The site considered here, on phosphoenolpyruvate--glycerone phosphotransferase, poses a problem of mixed chemistry. A helix exposes nonpolar side chains alongside charges of both signs, while nearby loops present a histidine, a threonine and stretches of backbone. A binder has to cover the greasy surface without stranding the polar groups around it.

The target sequence is: MDTGDSTVGIVLVSHSRKLAEGLRDLVAQLGSAGGRVFCAGGTDDDGIGTSYDRVSEAVAAADAGAGVVVLPDIGSAVLTARMVLEDLDRADALVVDAPFVEGAVAAAVTAATGGALSAVAEAAREARGQPKFPS

The starting design, a 94-residue minibinder, is: NNNLKGKHLELVDQFEYFINKGGNVLVILSILLARRKKTGEYFLTVMIEIIQQGKPWEKYEFTIPVESEEEGEEVVEEIAEEVEELAEELAEEQ

Structure prediction before any mutation:
């Protein structure tokens, strides 16, 4: 990335490898947003669950100097993501409390337009207030 | 591979249990057993998520210091048994 050196990286943490990859594929349909979206899904042997090592590796891969937003789905994905970031101990890597799908879309679109870390994180978080139906 | 372990903590082990009772109660118990590199102290980080039909999801989390990996594993087993019993009690509410 030459036009600001880097884009905020996004890490999708899920109990299911296929779910994380499917969400990345959905986000990729939104232009260049999928280029900075990384997945950490499933256990080390591809069972249902979370791998600390996969999350740590995805965060490292996602860091291009603009910061990283981590979006977990449920259960140990949340706990593991928080512990990985606690261990990393950096102000520019955040776990965001957001709906998995809507937050990922919002974060990816914002990152692709050049949004800074705080804007990407806020976009994901704001997805919590977005009902699927008009009213 | 040491450059993937981070600088403050060593993950020793991890545990997750999906406890489904009667189709109306799901409890997700998630536990990490870790060691602080600076002090050598072991601890558990625990999250319990309770999902019951017709109720908001409940979440509880806490940290428990332990003296060794072996004690940590014993405490994990105790927690799992207690959570299993909790899930059974909740399901009987029906």
């Amino acid at each position: 990335m030459d036009t600001g050196d880097s884009t905020v990286g996004i890490v999708l943490v899920s109990h299911s490898r296929k779910l994380a990859e499917g969400l990345r594929d959905l986000v990729a349909q939104l232009g260049s947003a999928g280029g900075r979206v990384f997945c950490a899904g499933g256990t080390d042997d591809d069972g249902i669950g979370t791998s600390y090592d996969r999350v740590s590796e995805a965060v490292a891969a996602a860091d291009a100097g603009a910061g990283v937003v981590v979006l977990p789905d449920i259960g140990s994905a949340v706990l593991t993501a928080r512990m990985v970031l606690e261990d990393l101990d950096r102000a520019d890597a955040l776990v965001v409390d957001a709906p998995f799908v809507e937050g990922a879309v919002a974060a990816a679109v914002t990152a692709a337009t050049g949004g800074a870390l705080s804007a990407v994180a806020e976009a994901a978080r704001e997805a919590r207030g977005q009902p699927k139906f008009p009213s | 591979n040491n450059n993937l372990k981070g600088k403050h903590l060593e993950l020793v082990d991890q545990f997750e249990y999906f406890i489904n009772k009667g189709g109306n109660v799901l409890v997700i118990l998630s536990i990490l057993l870790a060691r602080r590199k600076k002090t050598g102290e072991y601890f558990l980080t625990v999250m319990i998520e309770i999902i019951q039909q017709g109720k908001p999801w409940e979440k509880y989390e806490f940290t428990i210091p332990v003296e060794s990996e072996e004690e940590g594993e014993e405490v994990v087993e105790e927690i799992a048994e207690e959570v299993e019993e909790l899930a059974e009690e909740l399901a009987e509410e029906q």

Every structure and every verdict on binding below is computed, and none has been tested by experiment.

The binder meets the target with four strands and adjoining loops. Its L9, L32, A34, F43, T45 and M47 cover the target's V78, L79 and M83, and its E61 pairs with the target's R82. Each mutant is made from, and compared with, the current lead, which at first is the starting design.

The swap S30→E, in the binder's second strand, leaves predicted binding about the same. The serine hydrogen-bonds to the backbone of the target's S76, whereas the longer glutamate bonds to the target's T50 and T80 and touches its L79. The binder's E16 meanwhile loses its hold on the target's H15 and S76 backbone, so gains and losses may cancel. The swap is not kept.

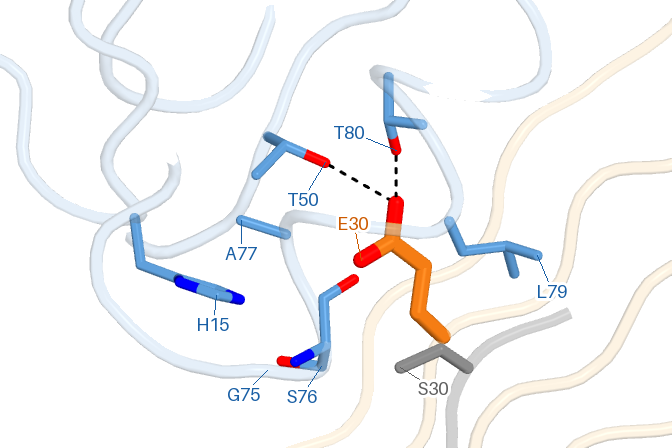
S30→E near the target's T50, S76, L79 and T80, with the old side chain gray, the new one orange and target residues blue. The close-ups each come from a single predicted structure, whose polar contacts are dashed; the description keeps to bonds found in a majority of the models.

With L32→Q, in the same strand, the mutant is again a comparable predicted binder, and the lead stands. The leucine lies against the target's L79 and M83. Glutamine keeps L79 and gives up M83, but its amide finds the hydroxyl of the target's T80, apparently an even trade.

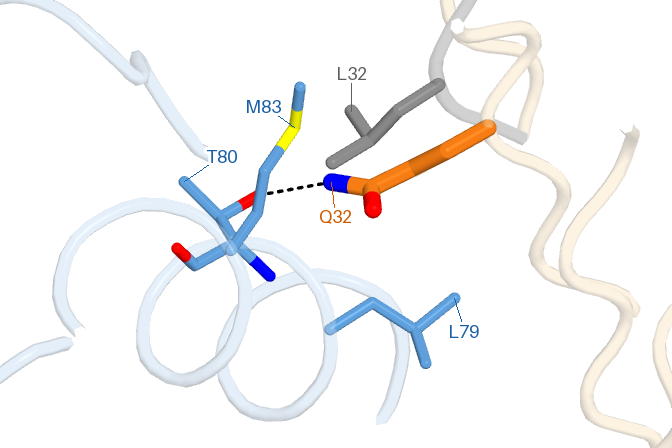
L32→Q beside the target's L79, T80 and M83.

E16→P, in the first strand, gives a poorer predicted binder. The glutamate hydrogen-bonds to the target's H15 and to both the side chain and backbone of its S76. Proline can make none of these bonds and fits badly in most strands, and the mutant has no reliably modelled placement on the target.

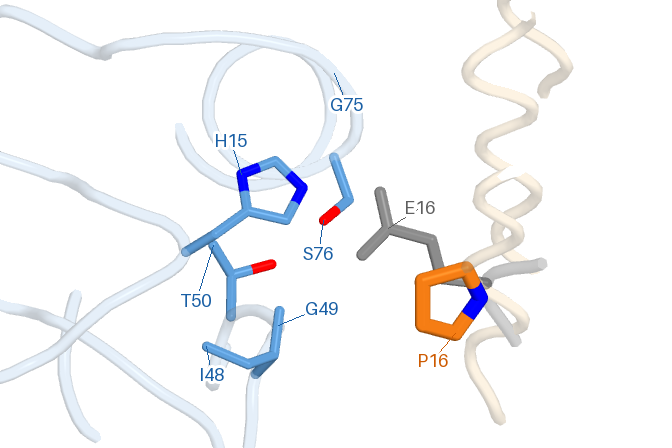
E16→P near the target's H15, G75 and S76.

The double mutant R36→Y, E49→R is also a poorer predicted binder, with no dependable docking. In the lead, R36 of the second strand has no stable partner, while E49 of the third bonds to the backbone of the target's G75. Replacing a hydrogen-bond acceptor with a donor could break that link, though the two swaps cannot be judged separately.

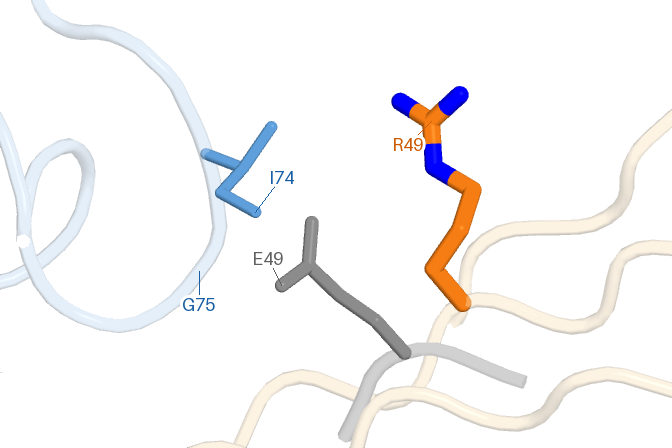
E49→R beside the target's I74 and G75.

Q14→I with E61→D yields a better predicted binder, which becomes the current lead. In the first strand, isoleucine exchanges the glutamine's bond to the target's T50 backbone for glancing contact with its T50, Y52, S76 and T80. In the fourth, the shorter aspartate preserves the salt bridge to the target's R82. The binder's L9 and L11 gain contact with the target's E86 and M83 respectively, suggesting a closer seat for the first strand, but neither swap can claim the credit alone.

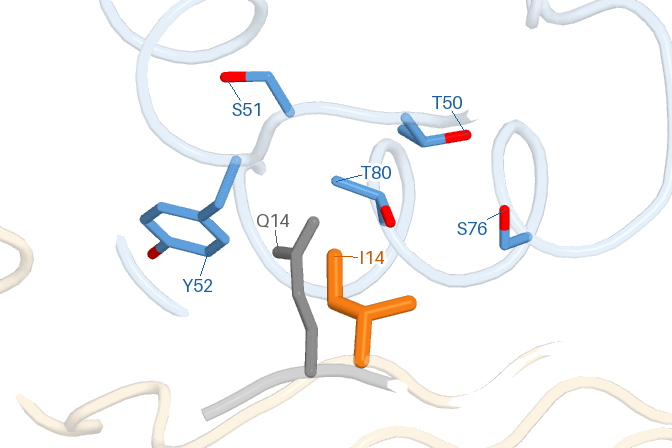
Q14→I among the target's T50, Y52, S76 and T80.

The swap E16→F produces a far poorer predicted binder, and the lead is unchanged. A bulky, nonpolar ring cannot replace the glutamate's hydrogen bonds to the target's H15 and S76, and the mutant settles into no trustworthy position on the target. Since phenylalanine, unlike proline, suits a strand, the loss more likely reflects the missing bonds or crowding at this polar spot.

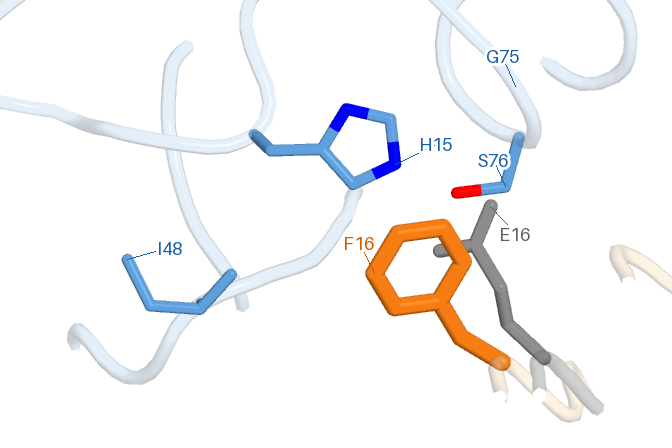
E16→F near the target's H15, G75 and S76.

The mutant carrying M47→R, in the third strand, is a better predicted binder and takes over as lead. Arginine's long aliphatic stem covers the target's G75, V78 and L79 as methionine did, although its charge lies close to the target's R82. The binder's F43 and W57 gain contact with the target's M83 and I74 respectively, while its L9 and L11 leave M83. These shifts do not clearly explain the improvement.

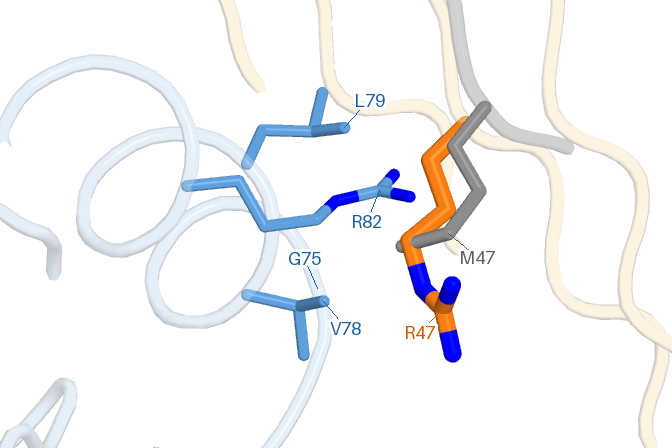
M47→R beside the target's G75, V78, L79 and R82.

F43→Y, also in the third strand, makes a better predicted binder and is carried forward. The phenylalanine touches the target's M83, whereas the tyrosine has no persistent contact in this model. The binder's L9 and L11 return to M83, so the benefit may be indirect, with the added hydroxyl altering how the sheet settles on the helix.

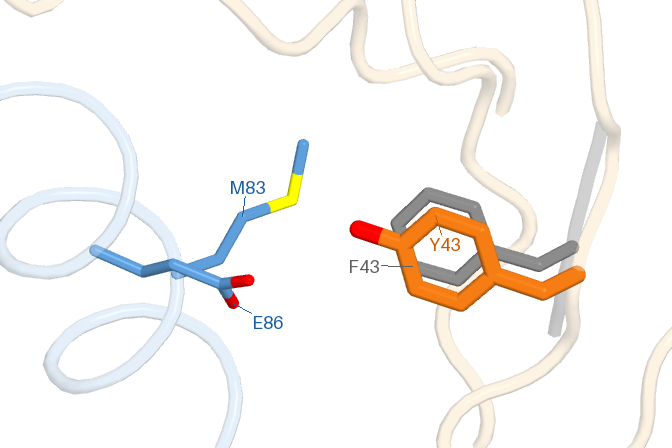
F43→Y near the target's M83 and E86.

Reverting two positions, I14→Q and Y43→F, produces a poorer predicted binder. The glutamine recovers its bond to the target's T50 backbone and the phenylalanine its contact with the target's M83, yet the lead remains ahead. This agrees with the preceding preference for tyrosine, and leaves the separate worth of I14 unresolved.

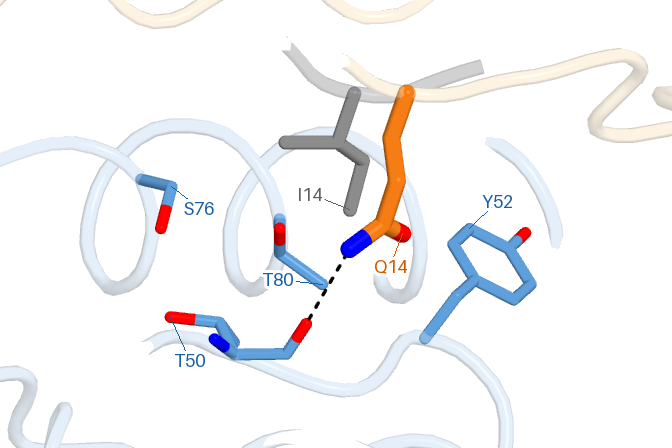
I14→Q among the target's T50, Y52, S76 and T80.

E41→K with T45→D, both in the third strand, makes no appreciable difference to predicted binding and is set aside. Position 41 has no lasting target contact with either charge. At 45, aspartate only grazes the target's L79, against which the threonine rests, suggesting that this contact matters little.

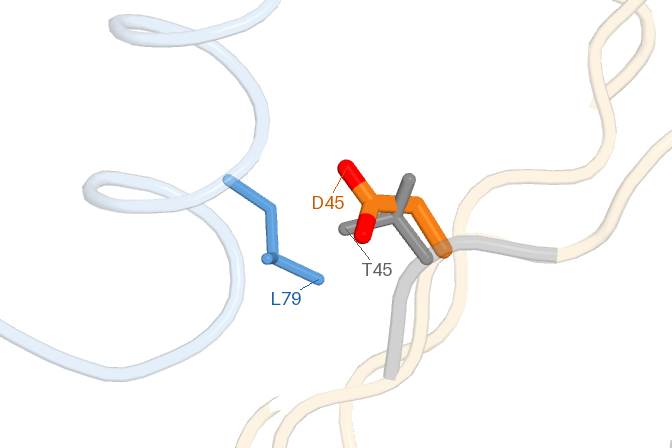
T45→D beside the target's L79.

The pair L9→A and L11→I gives a far poorer predicted binder. In the lead, L9 lies along the target's M83, E86 and D87 and makes a backbone hydrogen bond to D87, while L11 touches the target's Y52 and M83. Alanine removes most of one side chain and isoleucine moves the branch point of the other. Together they probably spoil the first strand's fit, and no convincing complex emerges.

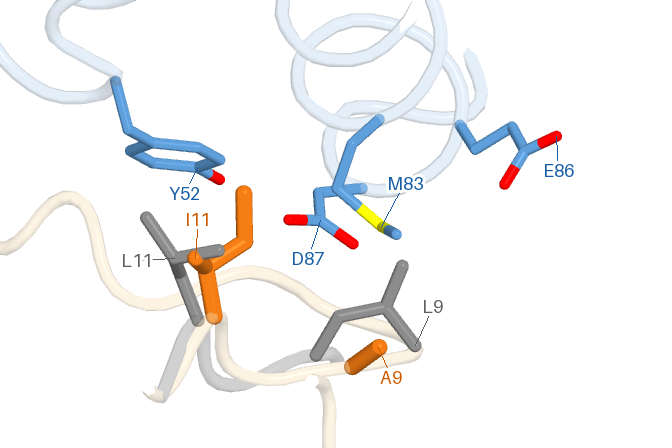
L9→A and L11→I near the target's Y52, M83, E86 and D87.

L11→F with V12→H, in the same strand, is a better predicted binder and becomes the current lead. Phenylalanine gives up the target's M83 but stays against its Y52, a natural partner for an aromatic ring. Neither residue at 12 holds a target contact. The binder's H8 gains a hydrogen bond to the target's D89, and its I14 settles against the target's T50. The ring pairing is a plausible cause, although the histidine may contribute indirectly.

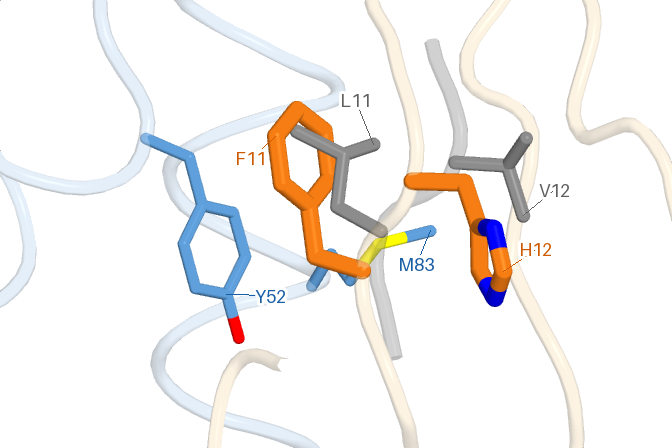
L11→F and V12→H near the target's Y52 and M83.

E16→D makes a much poorer predicted binder. Aspartate has the same charge and still bonds to the target's S76, but it loses the target's H15 and the S76 backbone. A side chain shorter by one methylene apparently cannot reach all these partners.

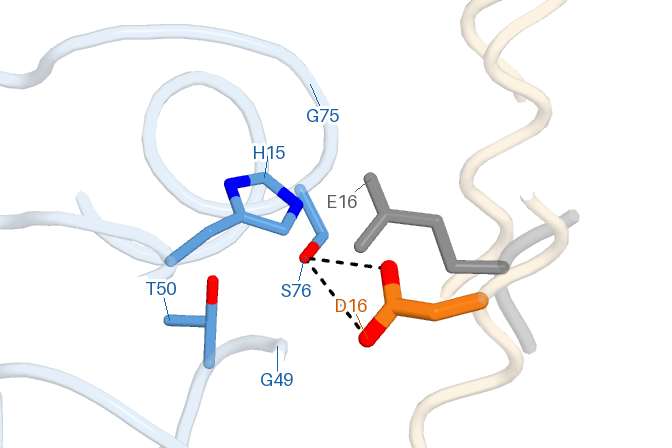
E16→D near the target's H15, G75 and S76.

The E16→N mutant is likewise a far poorer predicted binder, and its position on the target is uncertain. Asparagine lacks both the length and the charge with which glutamate spans the target's H15 and S76. All four replacements at this position are consistent with a need for a carboxylate at glutamate's reach.

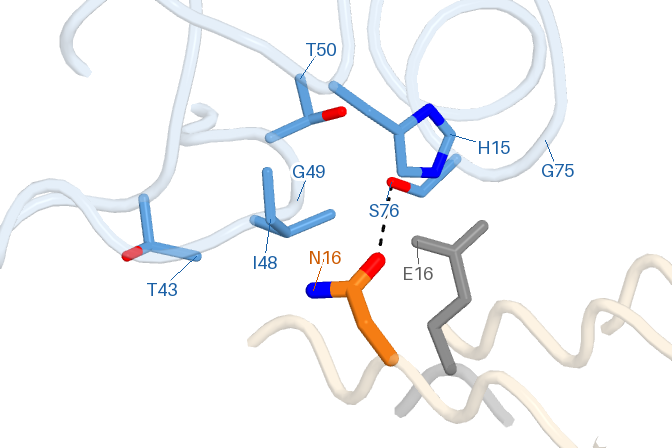
E16→N near the target's H15, T50 and S76.

Combining L32→M with Y43→E results in a much poorer predicted binder. Methionine keeps the leucine's contacts with the target's L79, T80 and M83 and adds its Y52. Y43, which in the current lead does touch the target's M83, gives way to a glutamate with no regular partner, and the binder's L9 also leaves M83. Thinner cover of M83 and an acid placed near the target's E86 are possible causes, though neither swap is tested alone.

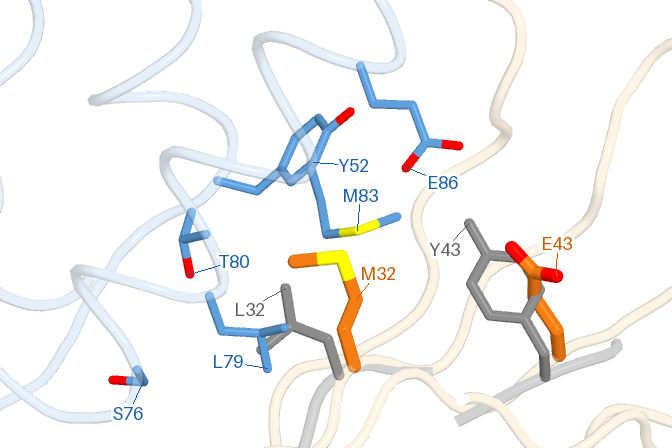
L32→M and Y43→E near the target's Y52, L79, M83 and E86.

F18→L with W57→M is a far poorer predicted binder as well. F18, in the first strand, only brushes the target's H15, while W57, in a loop, rests on the target's I74. Neither smaller replacement keeps its contact, and the binder's H8 loses its bond to the target's D89. Large rings may be needed to reach these target loops.

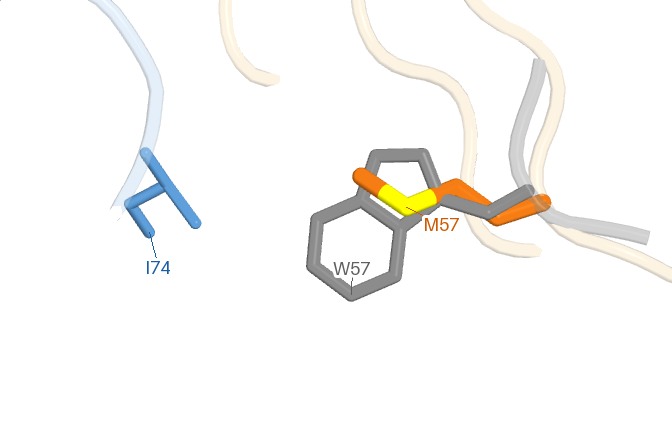
W57→M beside the target's I74.

F11→P together with R47→M gives a much poorer predicted binder. Methionine covers the target's G75, V78 and L79 as arginine does, but this undoes an earlier gain. Proline abandons the target's Y52 and removes a backbone NH from the first strand, and the binder's H8 parts from the target's D89. Both swaps could contribute to the loss.

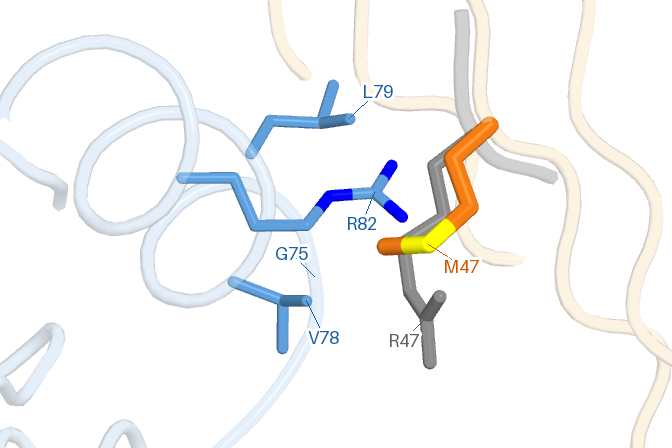
R47→M beside the target's G75, V78, L79 and R82.

With L9→F and F18→I, the mutant is a far poorer predicted binder. Phenylalanine retains the leucine's contacts with the target's M83, E86 and D87, including the backbone bond, while isoleucine loses the slight touch on the target's H15. The binder's H8, E16 and L32 each shed a packing contact. The bulkier ring at 9 may shift the sheet, but these modest changes do not account for so large a drop.

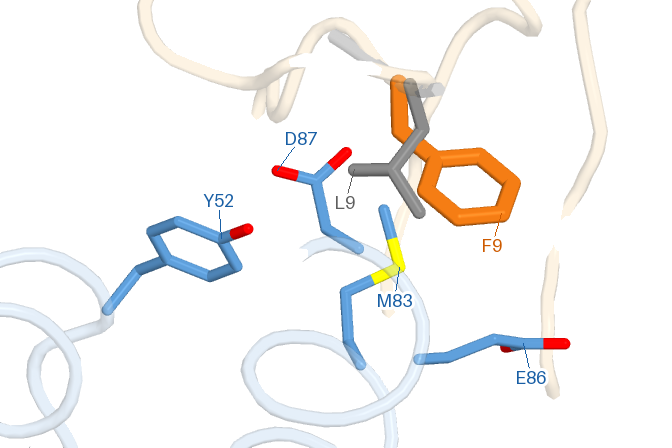
L9→F near the target's M83, E86 and D87.

The best design overall carries L11→F, V12→H, Q14→I, F43→Y, M47→R and E61→D. It is a far better predicted binder than the start, with a confidently modelled interface.

Its sequence is: NNNLKGKHLEFHDIFEYFINKGGNVLVILSILLARRKKTGEYYLTVRIEIIQQGKPWEKYDFTIPVESEEEGEEVVEEIAEEVEELAEELAEEQ

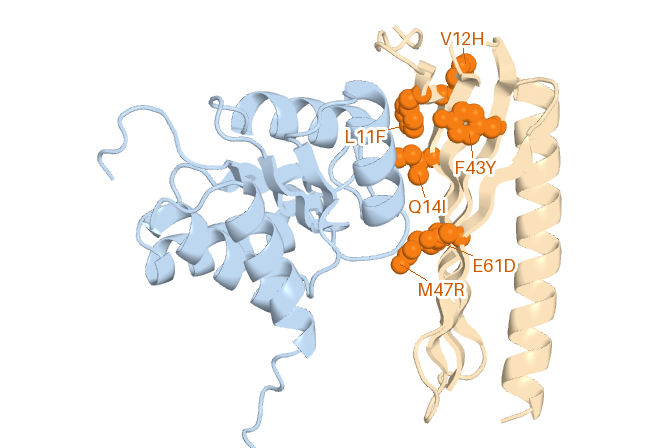
The final complex, with the target pale blue, the binder pale orange and side chains that differ from the start as orange spheres.

The predictions favor, most clearly, a glutamate at binder position 16 to engage the target's H15 and S76. Over the helix they favor nonpolar cover of the target's L79 and M83, supplied by the binder's L9, L32, A34 and Y43 and the stem of R47, although glutamine is tolerated at 32. Tyrosine is preferred to phenylalanine at 43, and arginine to methionine at 47. On evidence from paired swaps, they also favor leucine at 9 and aromatic rings at 11, 18 and 57, facing the target's Y52, H15 and I74 respectively.

Around this core, the best model places the binder's I14 against the target's T50, and pairs its D61 with the target's R82, R36 with E86, E49 with the G75 backbone, H8 with D89, and the backbone of residues 7 to 9 with D87. Binder positions 30, 41 and 45 appear to allow some latitude. The predictions argue against shortening, neutralizing or enlarging E16 and against proline in the first strand, and, less firmly, against an acid at 43, a reversed charge at 49 or a change of size at 9.